Side-chain substitutions in a nanobody directed at a tail assembly chaperone

The site on this target, a tail assembly chaperone from Pseudomonadota, posed a problem of mixed chemistry. Its largely helical surface interspersed leucine, isoleucine and aromatic side chains with arginines and acidic residues. A binder had to cover the nonpolar groups without stripping water from charges that it could not pair.

Target sequence, possibly a single domain of the protein: MTDTQNKTAVAGADMAAFATRKTGNDGIRLSLSLPDGTPTDRYLVVRNFRSDAYRAKLAEIRERLAEGGKPTDAQREADRLSLIASLVAGWNFGTDCTQENVEAFLREAQLVAEQVDRVATDDDRFFGKGSSPSSSGSKVN

Starting binder, a nanobody (VHH) of 114 residues: QVQLVESGGGLVQVGGSLRLSCVVSGSDFRRYDAGWYRQAPGKRREMVADIFFTGLIYYAGSVKGRFTISRDNAKKTSYLQMNNVKPEDTGVYYCRLSYYRDYWGQGTQVTVSS

Residues were numbered sequentially along each chain, not by an antibody convention, and all substitutions were made in the binder, whose variable loops are called CDR1, CDR2 and CDR3. Every structure was a computed model, and every binding outcome was a prediction drawn from those models rather than a measurement. Each design was built on and compared with the working design, the best obtained up to that point.

Design 1. Y99R replaced a tyrosine in CDR3. The starting nanobody could not be placed reliably on the target, so Y99 had no assignable contacts. The modelled interface improved greatly, and this became the working design. R99 formed a salt bridge with target D117, hydrogen-bonded to the D117 backbone and to target T121, and packed against both residues. Arginine ends in a positive group with several hydrogen-bond donors, which probably allowed it to engage the acid and its neighbors together and so fix the nanobody in one orientation.

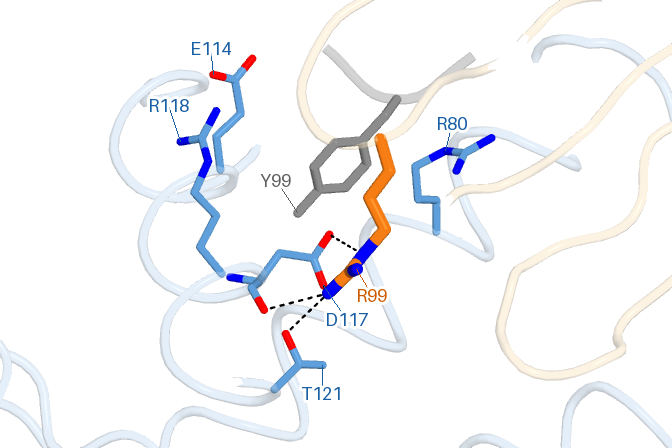
Y99R near target D117, R118 and T121, with the old side chain in gray, the new one in orange and target residues in blue. Each close-up shows one of several predicted models, with close polar atoms joined by dashes; the text goes by what most predictions agree on, which may be fewer bonds.

Design 2. F53Y/L56Y placed two tyrosines in CDR2. F53 had rested against target F49 and T121, and L56 against target L58, I61 and R62. Predicted binding was much weaker, and the pair was discarded. The complex no longer had a well-defined arrangement. An added hydroxyl at 53 or a bulky ring at 56 may have fitted poorly against these largely nonpolar surfaces, but the two effects could not be separated.

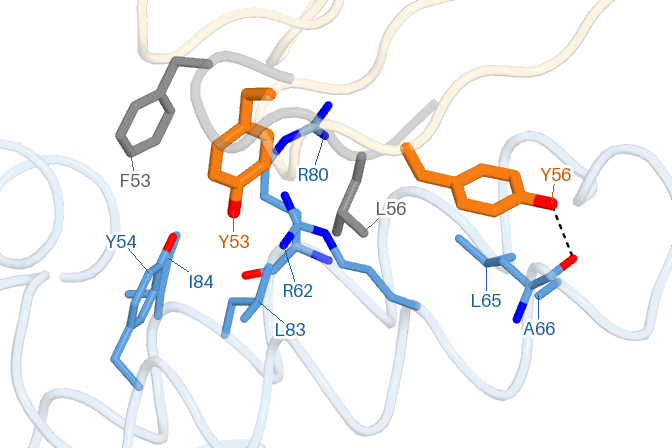
F53Y/L56Y with target Y54, R62, L65 and L83.

Design 3. Y58T/R96E shortened a CDR2 side chain and reversed a charge in CDR3. Binder Y58 had lain against target L65, P71, R76 and D79 and hydrogen-bonded to D79, while R96 had been close to the like charge of target R76. The design was predicted to bind far worse and was dropped. Its position on the target was uncertain. Glutamate might have relieved repulsion from R76, but any such benefit was plausibly outweighed by losing the tyrosine's reach and packing surface.

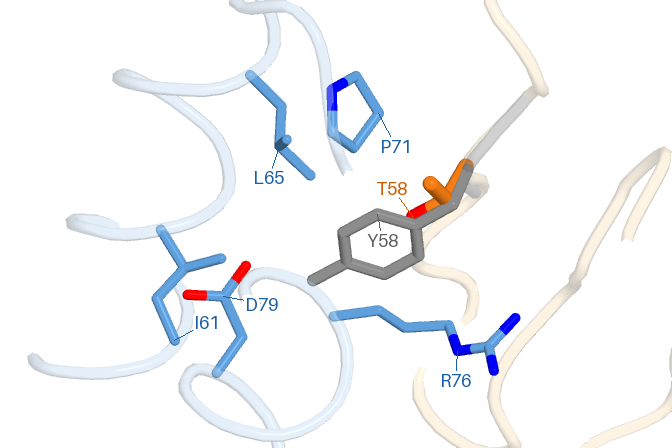
Y58T, superimposed on the earlier pose, with target L65, P71, R76 and D79.

Design 4. Y58F removed only the hydroxyl of the same tyrosine, the group bonded to target D79, and left the ring that had touched target L65, P71 and R76. The modelled interface deteriorated sharply, so Y58 stayed. No dependable placement of the nanobody emerged. Because the chemical difference was so small, the result suggested that the hydrogen bond to D79 was important in holding CDR2 in position.

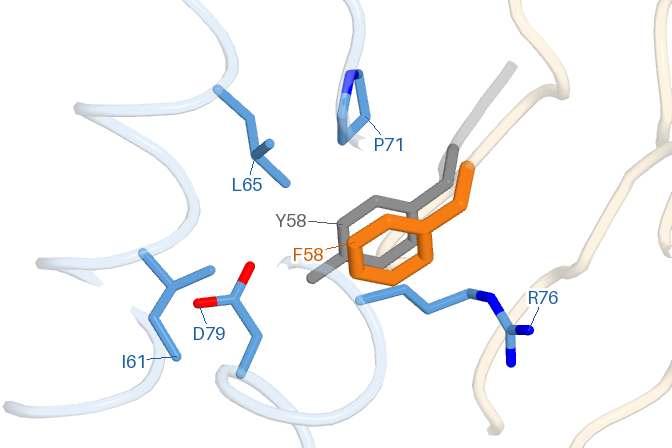
Y58F beside target L65, P71, R76 and D79.

Design 5. D33A removed a CDR1 carboxylate that had formed a salt bridge with target R80. Predicted binding was weaker, and the substitution was not kept. A33 made no consistent contact with the target. Binder Y100 gained packing against target E114, but binder D50 lost its own salt bridge to R80, F53 left target T121, and R99 lost its bond to the target D117 backbone. The cost may therefore have come from a wider shift of the interface as much as from the missing charge.

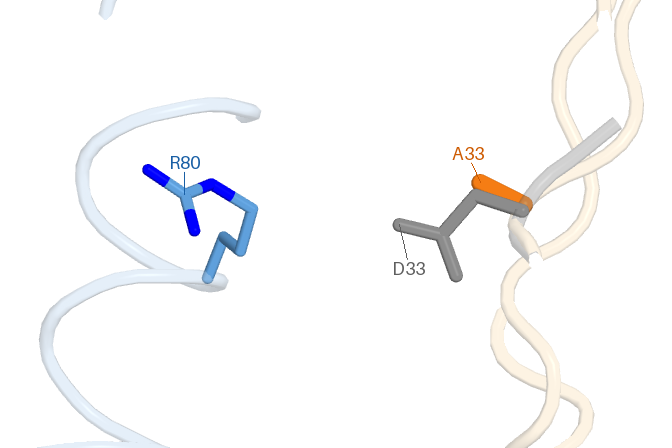
D33A and target R80.

Design 6. F52W enlarged a CDR2 aromatic residue that had packed against target R76 and R80. This design was predicted to bind better and became the working design. W52 kept those contacts and extended to target D79 and L83. The broader indole ring probably covered more of the helix, including the hydrocarbon portions of its charged side chains. That gain apparently outweighed the loss of binder D50's packing on R76 and salt bridge to R80, and of R99's packing on target D117.

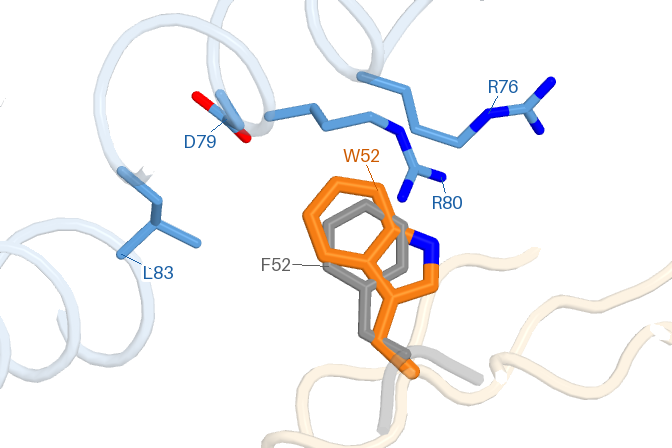
F52W among target R76, D79, R80 and L83.

Design 7. R31G/Y58G removed two side chains. R31, in CDR1, had sat near the like charge of target R50, and Y58 had touched target L65, P71 and R76 while bonding to D79. Predicted binding became much weaker, and neither glycine was retained. The model did not settle on a binding mode. Given design 4, the loss of Y58 could have been sufficient, so the value of removing the charge at 31 remained unknown.

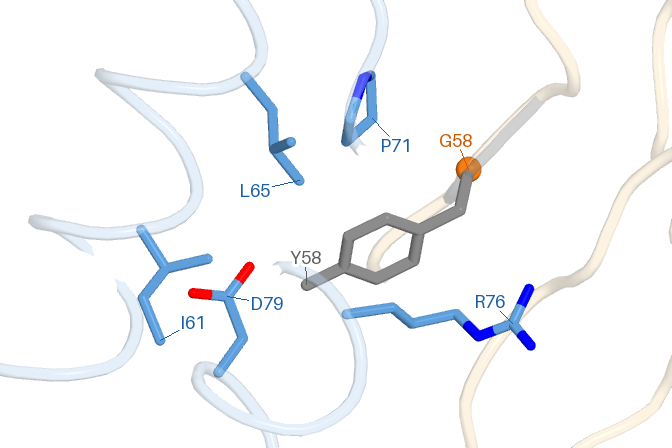
Y58G, overlaid on the earlier pose, with target L65, P71, R76 and D79.

Design 8. F53T put a small polar residue in place of the CDR2 ring that had contacted target F49 and T121. The modelled interface deteriorated, and F53 was kept. T53 had no lasting target contact, binder W52 lost target L83, and binder T54 lost target Y54. Binder R99 also came near the like charge of target R80, although R31 moved away from target R50 and Y100 gained packing on target E114 and a hydrogen bond to D117. Threonine was probably too short to replace the ring and support the neighboring CDR2 contacts.

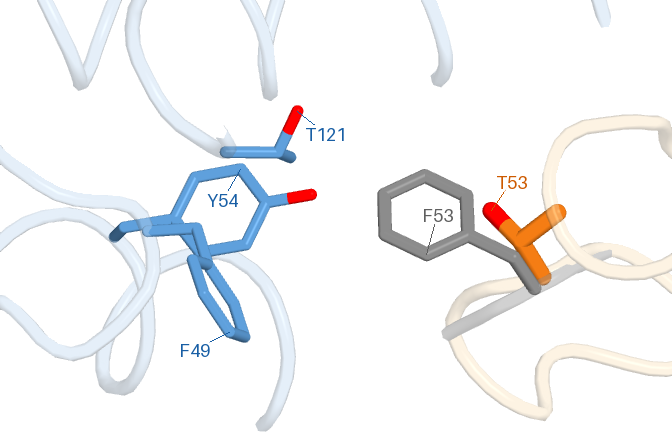
F53T with target F49, Y54 and T121.

Design 9. F53L exchanged the same ring, with its contacts to target F49 and T121, for a branched nonpolar side chain. The variant was predicted to bind worse and was set aside. L53 did not engage the target consistently. Binder Y58 lost its packing on target D79 and R99 its bond to the target D117 backbone, while R31 again moved away from target R50. Nonpolar character alone seemed insufficient at this position.

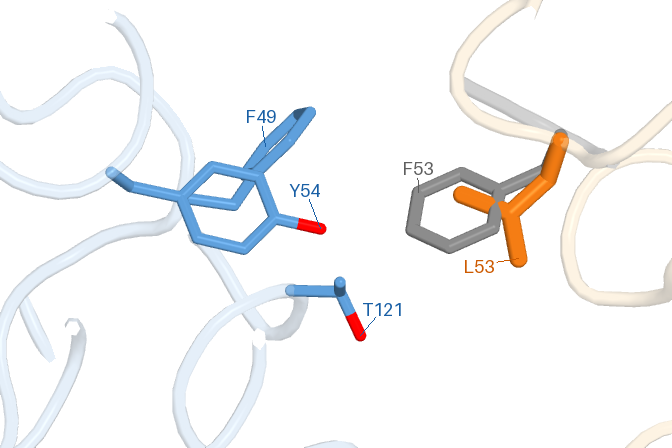
F53L with target F49, Y54 and T121.

Design 10. F53M introduced a long, flexible side chain where phenylalanine had met target F49 and T121. Predicted binding was weaker, leaving the working design unchanged. M53 did reach both residues, but binder R99 lost its hydrogen bonds to target T121 and the D117 backbone. Taken with threonine and leucine, this suggested that the flat, rigid shape of phenylalanine mattered as well as its reach, perhaps by keeping the surrounding contacts aligned.

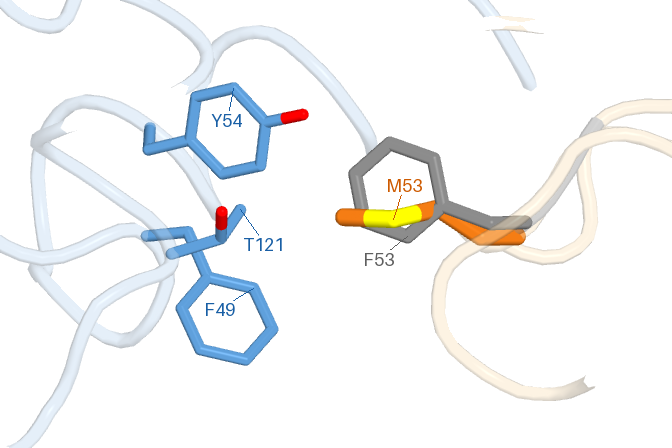
F53M with target F49, Y54 and T121.

Design 11. W52Y/Y58R altered two aromatic residues of CDR2. W52 had covered target R76, D79, R80 and L83, and Y58 had combined packing on target L65, P71 and R76 with its bond to D79. The modelled interface deteriorated severely, and both substitutions were rejected. The nanobody could not be located with confidence. Arginine could in principle have paired with D79, but it lacked the ring and brought positive charge toward R76. The smaller ring at 52 may have added to the loss.

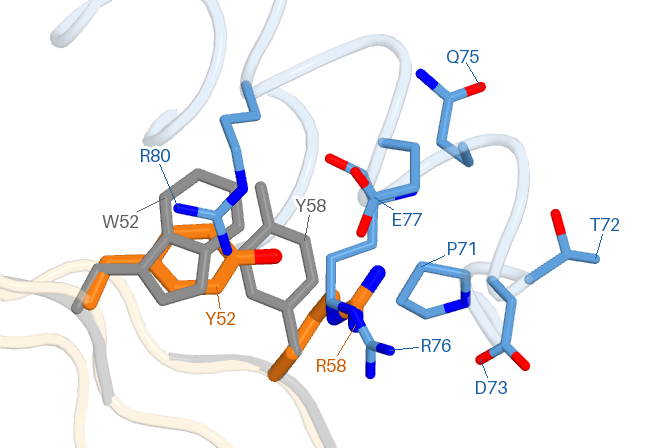
W52Y/Y58R, laid onto the earlier pose, with target P71, D73, R76 and R80.

Design 12. L56Y/Y58F enlarged the leucine that had contacted target L58, I61 and R62 and removed the tyrosine hydroxyl that had bonded to target D79. The pair was predicted to bind much worse and was not carried forward. No reliable complex was obtained. Y58F alone had been similarly damaging, so the result showed only that a tyrosine at 56 did not compensate for it.

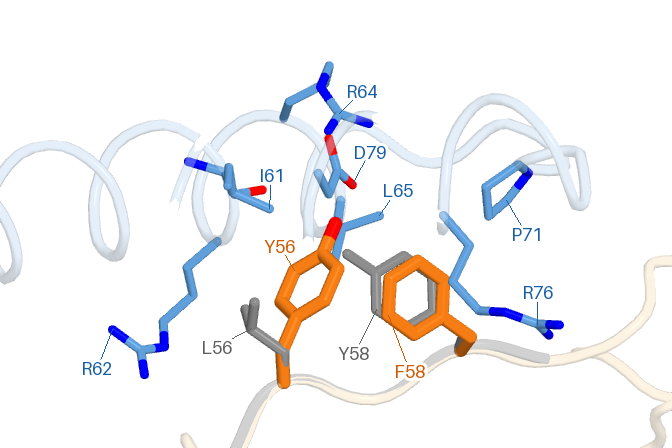
L56Y/Y58F, superimposed on the earlier pose, with target I61, R62, L65 and D79.

Design 13. D33N/Y100F neutralized the CDR1 aspartate that had paired with target R80 and removed the hydroxyl from a CDR3 tyrosine that had packed against target R118. Predicted binding was stronger, and both substitutions entered the working design. F100 lay against target E114 and D117 as well as R118, whereas N33 had no persistent target contact. Binder Y58 lost its packing on target D79 but kept the hydrogen bond, and binder K64 lost a bond to the target G69 backbone. Broader packing by F100 was a plausible source of the gain, though neither substitution was tested alone. The salt bridge from position 33 was evidently dispensable here, so its loss may not fully explain design 5.

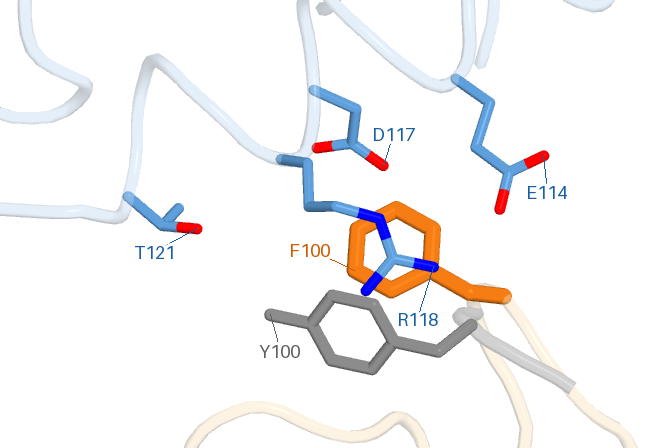
Y100F with target E114, D117, R118 and T121.

Design 14. R31Y/L56Y introduced tyrosines into CDR1 and CDR2. R31 had packed against target F49 while lying near target R50, and L56 had contacted target L58, I61 and R62. The modelled interface deteriorated greatly, and the design was discarded. Its binding geometry was unresolved. Every design containing L56Y had fared badly, consistent with a ring crowding a surface suited to leucine, but a second substitution had always been present.

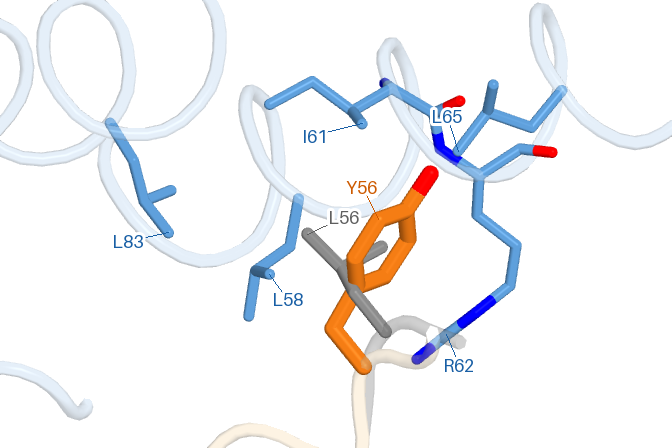
L56Y with target L58, I61, R62 and L65.

Design 15. Y58Q put a flexible amide in place of the tyrosine that had packed against target L65, P71 and R76 and bonded to D79. Predicted binding was far weaker, so the tyrosine remained. The model gave no trustworthy orientation for the nanobody. Glutamine can donate a hydrogen bond, but it is shorter and has no ring, and it probably could not both reach D79 and cover the adjacent surface.

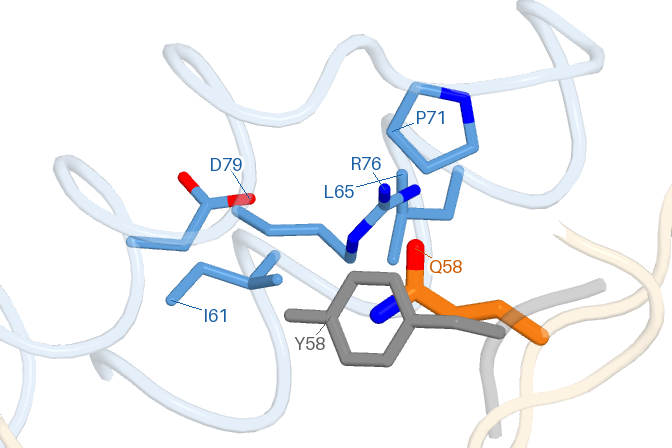
Y58Q beside target L65, P71, R76 and D79.

Design 16. Y58F was tested again, now with W52, N33 and F100 present, removing the hydroxyl that had bonded to target D79. The design was predicted to bind far worse and was rejected. This time the contacts could be read: F58 still packed against target L65, P71 and R76, but the hydrogen bond was gone. Binder W52 also lost target D79, and F100 lost target E114 and D117. The hydroxyl therefore appeared to steady the interface well beyond its own contact.

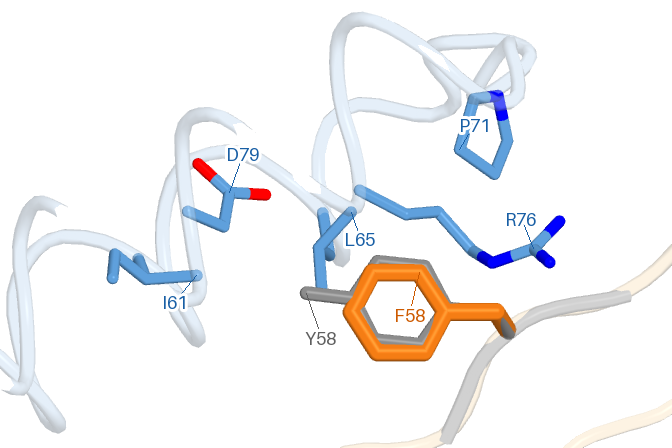
Y58F in the background containing W52, N33 and F100, with target L65, P71, R76 and D79.

Design 17. Y59F removed the hydroxyl from the adjacent CDR2 tyrosine, which had only grazed target P71. Predicted binding was essentially unchanged, and the working design was retained. F59 made the same marginal contact. The chemical change that had been so costly at 58 was tolerated here, probably because this hydroxyl had no partner on the target.

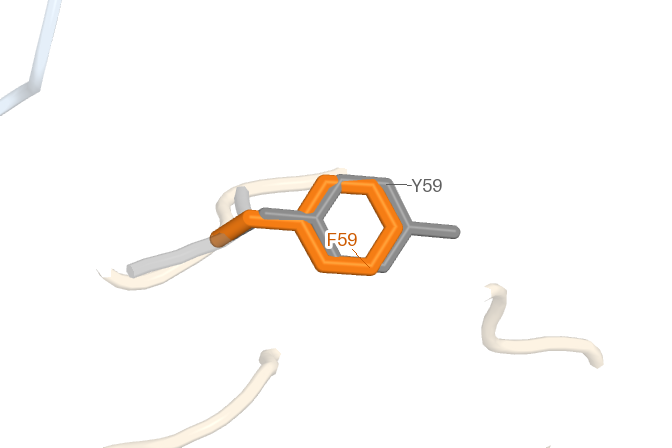
Y59F, with no target residue close enough to be drawn.

Design 18. F100W enlarged the CDR3 ring that had lain against target E114, D117 and R118. The modelled interface was about as good as before, and the substitution was not adopted. W100 contacted only R118, so the larger ring brought no broader coverage, unlike tryptophan at 52. The contacts did not explain why the narrower packing carried no clear cost.

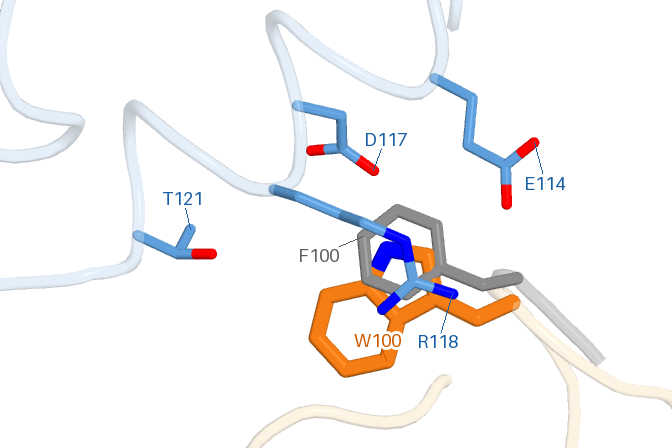
F100W with target E114, D117, R118 and T121.

Design 13 was the best overall, carrying D33N/F52W/Y99R/Y100F. It had a confidently modelled interface and was predicted to bind far better than the starting nanobody.

Final sequence: QVQLVESGGGLVQVGGSLRLSCVVSGSDFRRYNAGWYRQAPGKRREMVADIWFTGLIYYAGSVKGRFTISRDNAKKTSYLQMNNVKPEDTGVYYCRLSRFRDYWGQGTQVTVSS

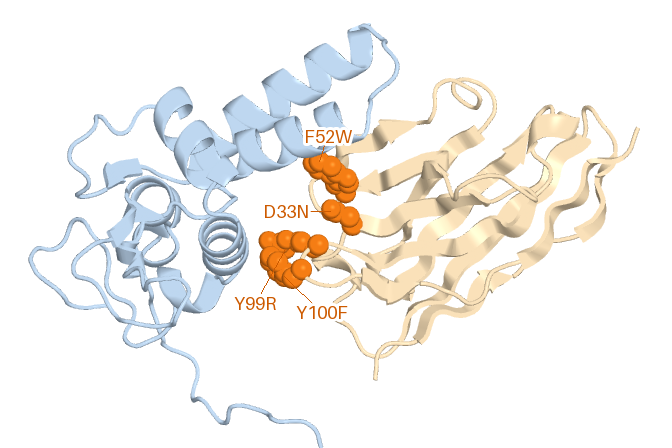
The whole final complex, with the target in pale blue, the binder in pale orange and the side chains that differ from the start as orange spheres.

For this target, the predictions favored two polar anchors supported by well-fitted packing. One anchor was arginine at binder position 99, paired with target D117 and hydrogen-bonded to its backbone and to T121. The other was tyrosine at 58, with its ring against target L65, P71 and R76 and its hydroxyl bonded to D79. Around them, the models preferred tryptophan at 52, across target R76, D79, R80 and L83, and phenylalanine at 53, against target T121. Position 100 accepted either phenylalanine or tryptophan beside target R118, and asparagine at 33 was favored only as tested, together with F100. Binder L56 covered target L58, I61 and R62, with further packing from binder T54 on target Y54 and L58, R31 on target F49, and framework M47 on target R76, although none of these binder residues was varied alone.

The predictions argued most strongly against replacing binder Y58, even with phenylalanine. They also disfavored nonaromatic residues at 53, alanine at 33 and, less conclusively, tyrosine at 56. Designs that removed the like charges at 31 or 96 showed no predicted benefit, but each also altered a packing residue in CDR2, so that question remained open.